The target, a DUF2922 domain-containing protein from *Abiotrophia*: MAEVKTTKKLDLNFKAADGKSKKISLAHAKDNLDANTVKSAMDTIVAKNIFEKDSVDQYASAKNANMVTRSVEEIYKAEN
The starting binder, a nanobody (VHH) numbered sequentially along the chain: EVQLVESGGGLVQPGGSLRLSCTTSTSISRFHIIGWYRQAPGKQRELVASIILGVKIKYADSMKGRFTISRDNARNTVFLEMNNLTTEDTAVYYCNAYLTDRGGRNYEYWGQGTQVTVSS

This is the structural model for those sequences.
């Protein structure tokens, strides 16, 4: 019997100070997160440099946020 | 008014463990970011651990594997479990949180801090 497995993640997309793209992926994100709450979290990450590494501002500006849904249906599985 | 109250600090020997608590005066689900910072004597305040949007946990690299952040929504409490402590972990530990009002305004909150002293 085929079972559909659905996963959701929230991708927070940023640009680093050196212009490189950076992404924070949040697995099991709540289904009902509103845009203002997500924006505020991203603005806080930028403003407070929470994810700084080696004194390089990895998250200098916010770009966008996407709720990514992946659905996988197994239509064949080998028997043993 | 939103208040954050830390507890659980104290004196511990090297190699020891402590569990810090941060109790909030409101539901912790209201905070889009909540976590812990610390400040050692003569040093700048640094991130220890944060929970982002209720699900993403960030640890400072030096604490990874030794410290665990967790929460109890029913008790409005965020915990920091600290293991294998060394004298370099001596600091005041602060609870820190952010929430957004309905107008989109972002508010920052800090607790008063709890002292952790690791001494041989």
């Amino acid at each position: 019997m085929a079972e559909v497995k659905t996963t959701k993640k929230l991708d927070l997309n940023f640009k680093a100070a050196d212009g490189k793209s950076k992404k924070i992926s949040l697995a099991h994100a709540k289904d009902n997160l509103d845009a203002n709450t997500v924006k505020s979290a991203m603005d806080t990450i930028v403003a407070k440099n929470i994810f700084e590494k080696d004194s390089v501002d990895q998250y200098a500006s916010a770009k966008n946020a996407n709720m990514v849904t992946r659905s996988v249906e197994e239509i064949y599985k080998a028997e043993n | 008014e939103v208040q954050l109250v830390e507890s659980g600090g104290g004196l511990v020997q090297p190699g020891g463990s402590l569990r810090l608590s941060c109790t909030t005066s409101t539901s912790i689900s209201r905070f889009h970011i909540i976590g812990w910072y610390r400040q050692a004597p003569g040093k700048q305040r640094e991130l220890v651990a944060s929970i982002i949007l209720g699900v993403k946990i960030k640890y400072a690299d030096s604490m990874k594997g030794r410290f665990t952040i967790s929460r109890d929504n029913a008790r409005n409490t965020v915990f920091l479990e600290m293991n294998n402590l060394t004298t370099e972990d001596t600091a005041v530990y602060y609870c820190n949180a952010y929430l957004t009002d309905r107008g989109g305004r972002n508010y920052e909150y800090w607790g008063q801090g709890t002292q952790v002293t690791v001494s041989s």

The target's site combines a helical face (T37, V38, S40, A41, T44, I45, K48), strand residues (L10, I24, L26, A27) and loop residues (A29, L33, I50, F51). It is largely nonpolar, with hydroxyl groups at S40 and T44 and a positive charge at K48. In the starting binder, CDR1 places H32 over S40, A41 and T44, and I33 against T44, I45 and I50. CDR2 lies along the strands and loops: I52 and K58 touch F51, L53 reaches L26, L33 and A41, V55 meets L26, and K56 lies against I24 and L26. In CDR3, Y98 covers T44 and K48, T100 and N106 hydrogen-bond to S40 and T44 respectively, and E108 forms a salt bridge with K48. The structures and the changes in binding described here all come from computation; none was observed in an experiment. Each trial alters the parent, the best design so far, and a replacement is carried forward only if the predicted binding improves.

Trial 1 is I33Q, in CDR1, and predicted affinity is lower. In the parent, the binder's I33 packs against T44, I45 and I50. Q33 keeps T44 and hydrogen-bonds to the backbone of A41, but loses both target isoleucines. H32 also loses its hydrogen bond to T44, while Y98 gains one to K48. A polar amide is probably a poor substitute for an alkyl side chain beside I45 and I50. The parent is unchanged.

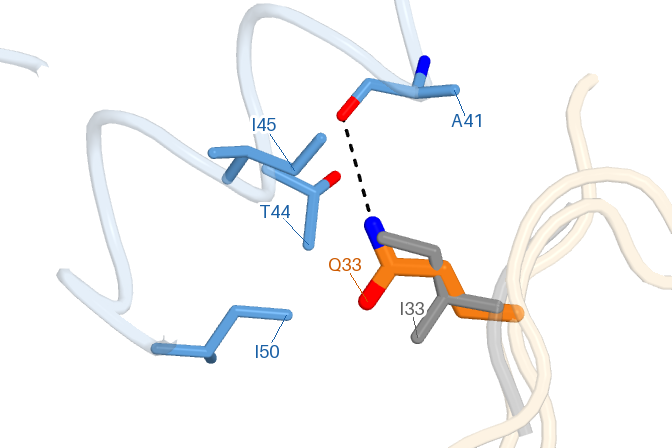
I33Q, with the old side chain in gray, the new one in orange and target residues A41, T44, I45 and I50 in blue. These views use one predicted model apiece and draw its polar contacts as dashes; the text follows the consensus of the predictions, so the two can differ.

Trial 2 joins I52R in CDR2 to E108D in CDR3, and the pair is far inferior by the score. In the parent, I52 packs on F51 and E108 pairs with K48. The model gives no reliable placement for the variant, so its new contacts cannot be read. Arginine brings charge to a nonpolar contact, and aspartate is shorter than glutamate; either could contribute, and the trial does not separate them. The parent stays.

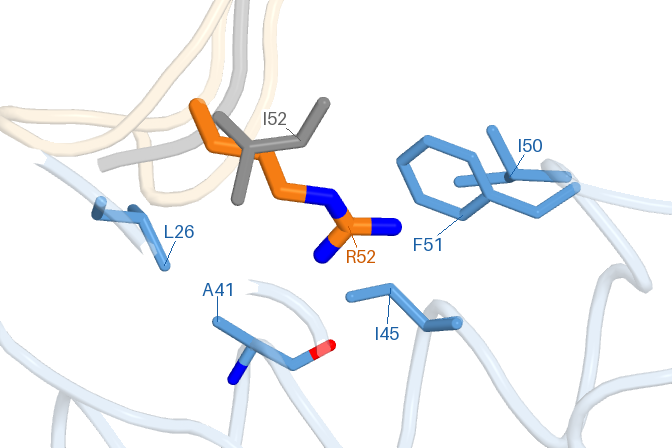
I52R laid onto the parent's pose, near target residues L26, A41, I45, I50 and F51.

Trial 3 is K58E/E108D, and it is expected to hurt binding badly. K58, in CDR2, lies against F51 in the parent, where the carbon chain of a lysine can cover an aromatic ring. E108 again supplies the salt bridge to K48. No trustworthy pose emerges for the variant. Glutamate at 58 is shorter and reverses the charge, which may cost the F51 contact, but the shortened acid at 108 is an equally open explanation. Neither replacement is kept.

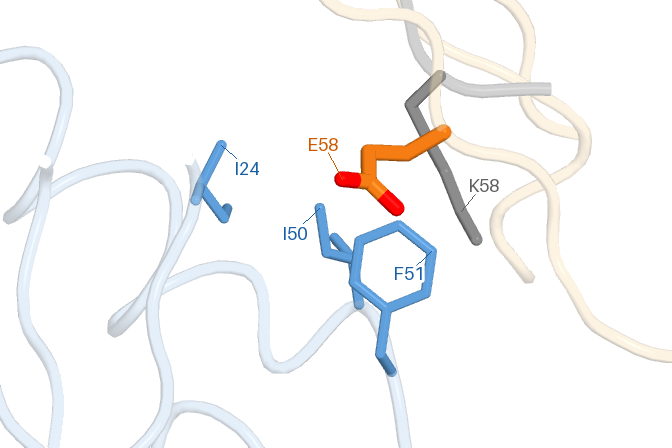
K58E, with target residues I24, I50 and F51.

Trial 4 is L53Y/K58T, both in CDR2, and predicted binding is greatly reduced. The parent's L53 sits among L26, L33 and A41, and K58 touches F51. The variant's placement is too uncertain to show what replaces those contacts. Tyrosine adds bulk and a hydroxyl group in nonpolar surroundings, while threonine is much shorter than lysine, so both changes are plausible contributors. The parent remains as it was.

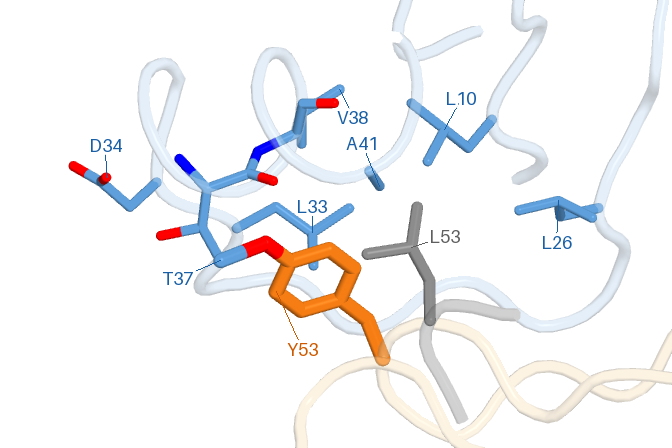
L53Y, with target residues L10, L26, L33, D34, T37, V38 and A41.

Trial 5 is L53F alone, and it is predicted to impair binding. F53 keeps the leucine's contacts with L26, L33 and A41 and adds T37 and V38. Elsewhere, H32 and T100 come to touch T37, and N106 touches S40, but H32 loses its hydrogen bond to T44. That loss may matter; otherwise the contacts, which mostly grow, do not explain the result. L53 is retained.

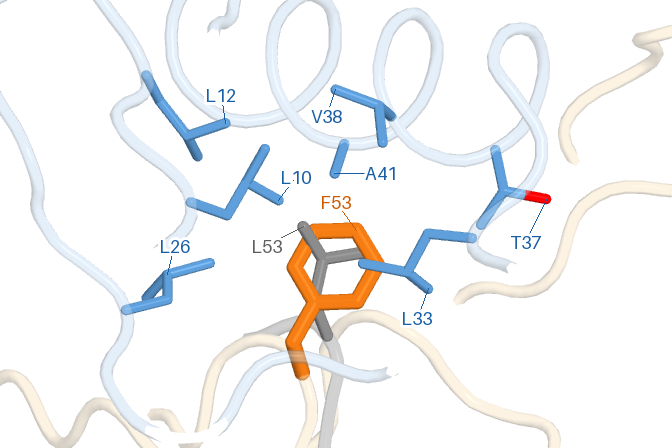
L53F, with target residues L10, L12, L26, L33, T37, V38 and A41.

Trial 6 is V55E/N106D, and the double variant is inferior by the score. V55, in CDR2, packs on L26 in the parent; N106, in CDR3, hydrogen-bonds to T44. E55 still touches L26, adds A27 and H28, and hydrogen-bonds to the backbone of both added residues. D106, by contrast, has no lasting contact with the target. The lost T44 bond and the cost of placing a charge beside L26 are both possible reasons, and the pair cannot tell them apart. The parent is unchanged.

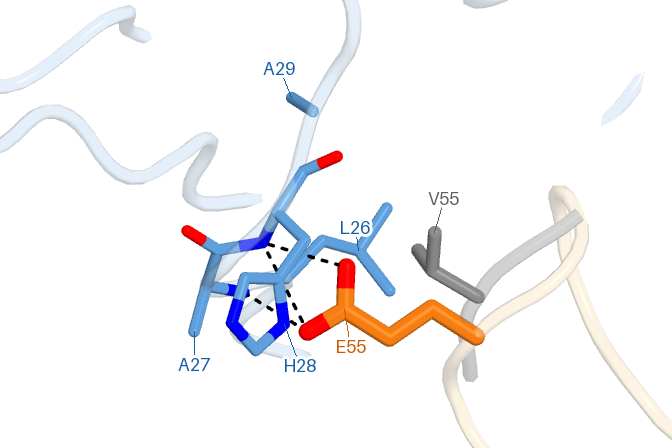
V55E, with target residues L26, A27, H28 and A29.

Trial 7 is V55L, and predicted affinity is lower. The longer side chain keeps L26 and gains A29, so nothing is visibly lost. The contacts do not explain the drop; leucine's extra bulk may simply fit less well here. V55 stays in the parent.

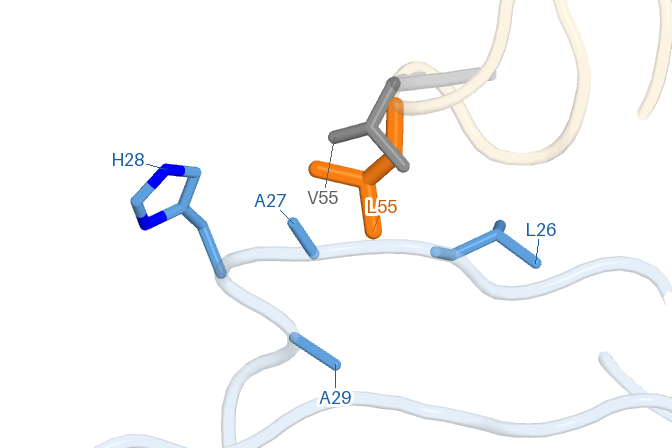
V55L, with target residues L26, A27, H28 and A29.

Trial 8 is I33R, and predicted binding is reduced by a large margin. I33 lies against T44, I45 and I50 in the parent, and the model finds no dependable arrangement once arginine takes its place. A positive charge is likely to be unwelcome beside two isoleucines, with K48 also nearby. I33 is retained.

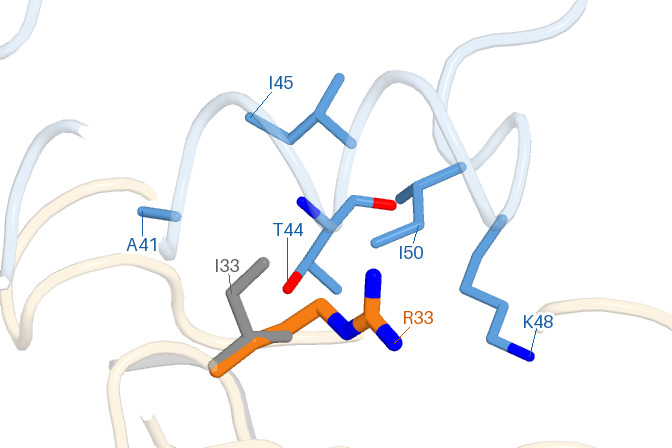
I33R laid onto the parent's pose, near target residues A41, T44, I45, K48 and I50.

Trial 9 is V55F/Y98V, and it is expected to hurt binding severely. In the parent, V55 meets L26 from CDR2 and Y98 covers T44 and K48 from CDR3. The variant's pose is not reliable enough to compare. One replacement adds bulk at 55 and the other removes an aromatic ring at 98; either may be responsible. Neither is carried forward.

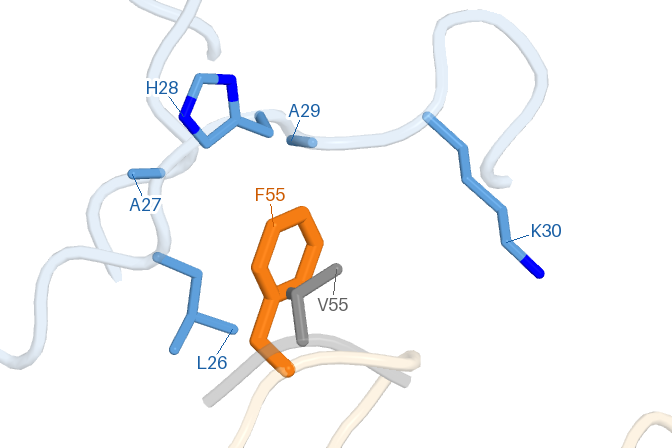
V55F, with target residues L26, A27, H28, A29 and K30.

Trial 10 is I33T/S50L, and the variant is inferior by the score. The parent's I33 packs on T44, I45 and I50, while the binder's S50, in CDR2, only grazes the target's I50. T33 is left with a slight touch on A41, L50 still does no more than graze the target's I50, and H32 loses its hydrogen bond to T44. The shorter, more polar threonine probably gives up useful nonpolar contact, although the pairing leaves the share of S50L unknown. The parent stays.

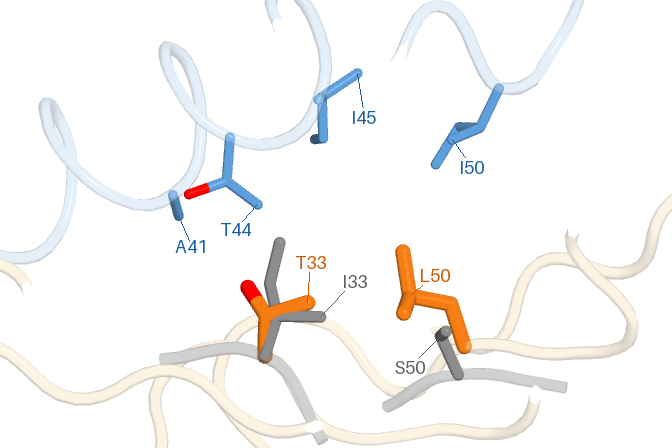
I33T/S50L, with target residues A41, T44, I45 and I50.

Trial 11 is Y98K, and predicted affinity is much lower. Y98 packs on T44 and K48 in the parent; with lysine there, the model no longer settles on a convincing complex. Two positive charges, K98 on the binder and K48 on the target, would be expected to repel each other, and the aromatic surface is gone. Y98 is kept.

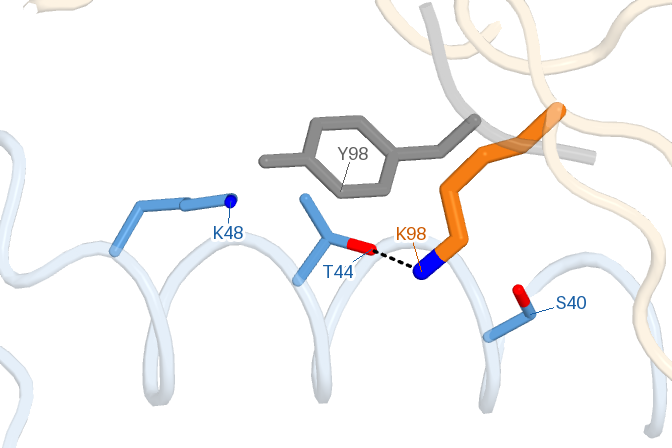
Y98K, with target residues S40, T44 and K48.

Trial 12 is I33A, and it is predicted to impair binding strongly. The parent's isoleucine fills space against T44, I45 and I50. Alanine is nonpolar too but far smaller, so it probably cannot cover the same surface; the variant's pose is too uncertain to confirm this. I33 remains.

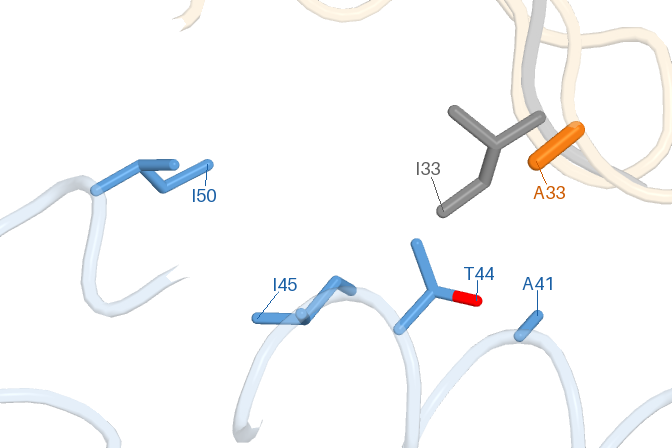
I33A, with target residues A41, T44, I45 and I50.

Trial 13 is Y59L, in CDR2, and predicted binding is improved. Neither the parent's tyrosine nor the new leucine has a steady contact with the target, so the interface does not explain the gain. An indirect effect within the nanobody is possible but not shown. Y59L is carried forward, and the parent now has L59.

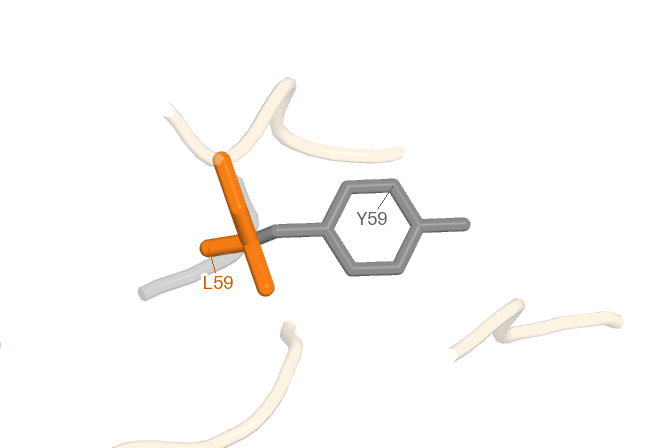
Y59L, with the old binder laid onto the new pose; no target residue is close enough to be drawn.

Trial 14 adds H32Y/I52V to that parent, and the pair is superior by the score. H32 had packed on S40 and A41, with hydrogen bonds to the backbone of S40 and to T44. Y32 gives up the S40 bond, keeps the one to T44, and packs on S40, A41 and T44. V52 keeps L26 but loses the F51 contact that I52 had made. Y98 gains I50 and N106 gains a hydrogen bond to S40, while L53 loses L33. The broader aromatic contact of Y32 may help, but the two replacements were not tested apart. Both join the parent.

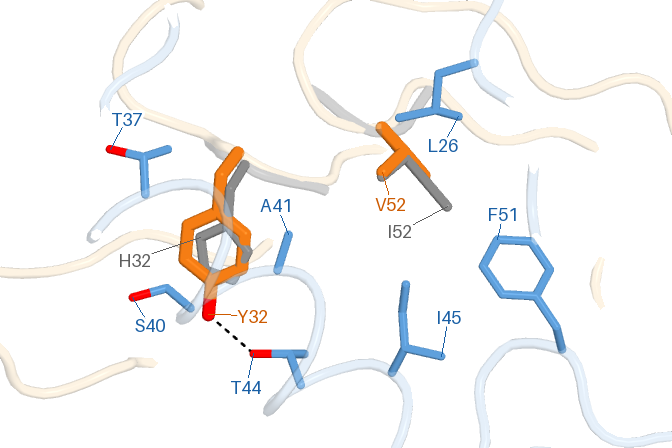
H32Y/I52V, with target residues L26, T37, S40, A41, T44, I45 and F51.

Trial 15 is Y32F/E108F, and predicted binding is far weaker. F32 keeps the packing on S40, A41 and T44 but, lacking the hydroxyl, loses the hydrogen bond to T44. F108 still touches K48 but cannot form the salt bridge that E108 made. Each replacement thus removes a polar interaction while sparing the packing, and the loss cannot be divided between them. The parent keeps Y32 and E108.

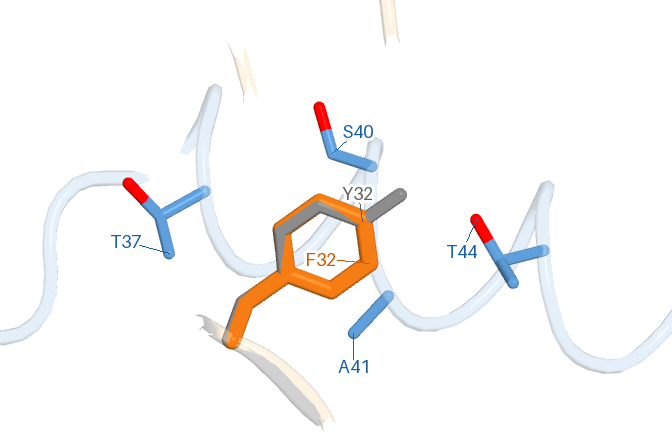
Y32F, with target residues T37, S40, A41 and T44.

Trial 16 is Y98D, and it is expected to hurt binding. Y98 now packs on T44, K48 and I50. D98 forms a salt bridge with K48 and still touches T44, but loses I50; I33 loses I50 as well, while N96 gains a hydrogen bond to K48. The new charge pairing apparently does not make up for the missing aromatic surface. Y98 stays.

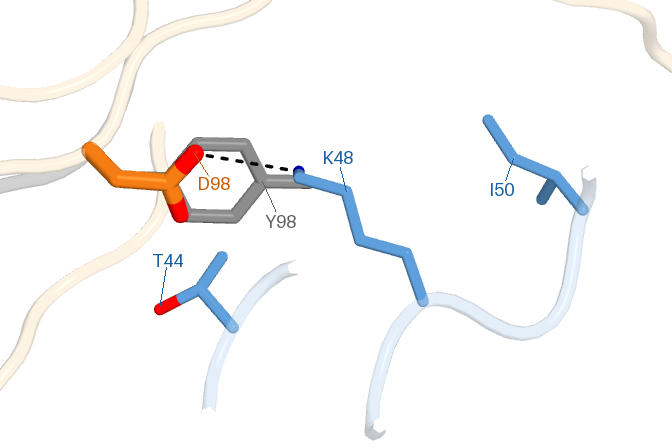
Y98D, with target residues T44, K48 and I50.

Trial 17 is Y98S/N106Q, both in CDR3, and predicted affinity is much lower. S98 only brushes T44, and Q106 packs on S40 where N106 had hydrogen-bonded to it. I33 loses I50, I57 loses L26, and T100 loses its hydrogen bond to S40. Y37 gains I50 and N96 a hydrogen bond to K48. Serine is too small to replace the tyrosine's coverage, which probably matters, though N106Q may share the blame. The parent is unchanged.

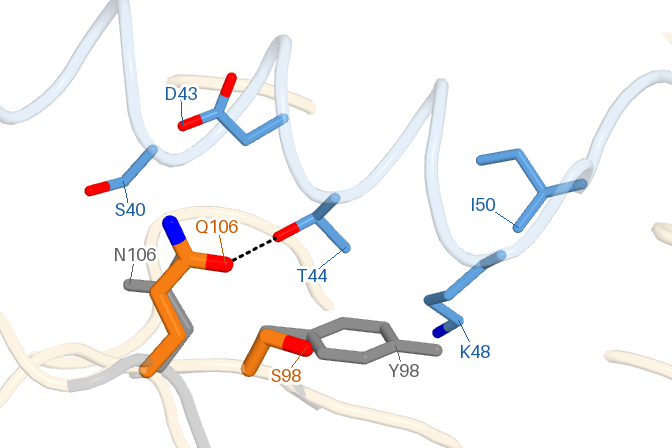
Y98S/N106Q, with target residues S40, D43, T44, K48 and I50.

Trial 18 is I33W, and the variant is far inferior by the score. The parent's I33 packs on A41, T44, I45 and I50; W33 keeps T44 and I50, gains K48, and loses A41 and I45. Around it, Y32 loses its packing on T44, L47 loses F51 and V52 loses L26, while Y32 gains T37, Y37 gains K48 and Y98 gains a hydrogen bond to K48. The large ring system probably displaces its neighbors. I33 is retained.

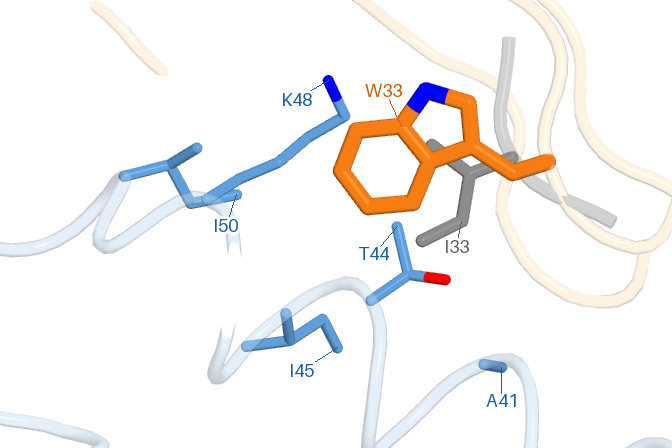
I33W, with target residues A41, T44, I45, K48 and I50.

Trial 19 is V52A/Y98L, and it is predicted to impair binding severely. In the parent, V52 packs on L26 and Y98 on T44, K48 and I50. No dependable pose is found for the variant. Alanine offers less surface than valine, and leucine lacks the tyrosine's ring and hydroxyl; the trial does not show which matters more. Neither replacement is kept.

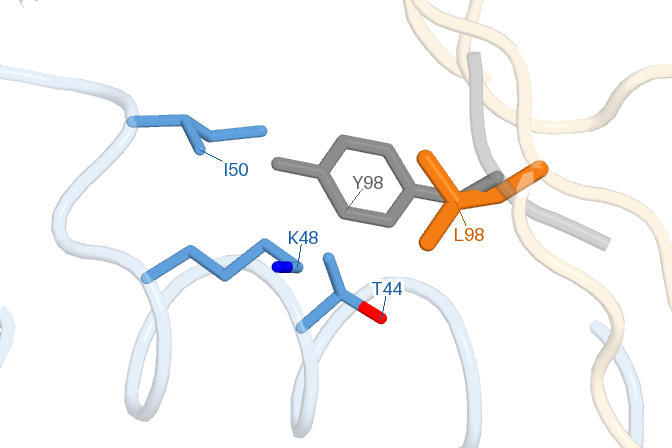
Y98L, with target residues T44, K48 and I50.

The best design overall is therefore the parent from trial 14, which carries H32Y, I52V and Y59L. Its predicted binding is far better than that of the starting design, and the model has moderate confidence in its interface.

The final binder: EVQLVESGGGLVQPGGSLRLSCTTSTSISRFYIIGWYRQAPGKQRELVASIVLGVKIKLADSMKGRFTISRDNARNTVFLEMNNLTTEDTAVYYCNAYLTDRGGRNYEYWGQGTQVTVSS

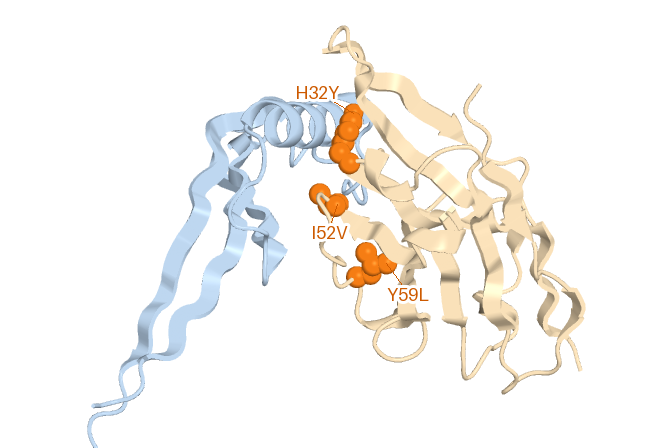
The whole final complex, with the target in pale blue, the binder in pale orange, and the side chains at 32, 52 and 59 that differ from the start as orange spheres.

For this target, the predictions favor a nonpolar core flanked by a few well-placed polar contacts. Position 33 is the clearest case: isoleucine suits the patch formed by A41, T44, I45 and I50, whereas smaller, larger, polar and charged replacements all score worse. Position 98 favors tyrosine against T44, K48 and I50. Lysine and aspartate both fail there on their own, so neither repeating nor opposing the charge of K48 is enough; serine, valine and leucine also lose, though only in pairs.

In CDR2, leucine at 53 and valine at 55 are favored near L26. Phenylalanine at 53 and leucine at 55 each score worse alone despite added contacts, a reminder that more contact does not guarantee better predicted binding. Valine at 52 is part of a favorable pair, and arginine and alanine there belong to unfavorable ones, so its own value is less certain. Lysine at 58 is also worth keeping, on evidence that comes only from pairs.

Among the polar positions, tyrosine at 32 offers both an aromatic face and a hydrogen bond to T44, and glutamate at 108 pairs with K48. Losing both polar interactions together is costly in the model, and shortening the acid appears only in losing pairs. Asparagine at 106 is best left alone, with the same caution. Leucine at 59 is favored without touching the target, so positions outside the contact surface deserve attention too. What to avoid, above all, is charge or excess bulk in the nonpolar core, and small side chains where I33 and Y98 provide cover.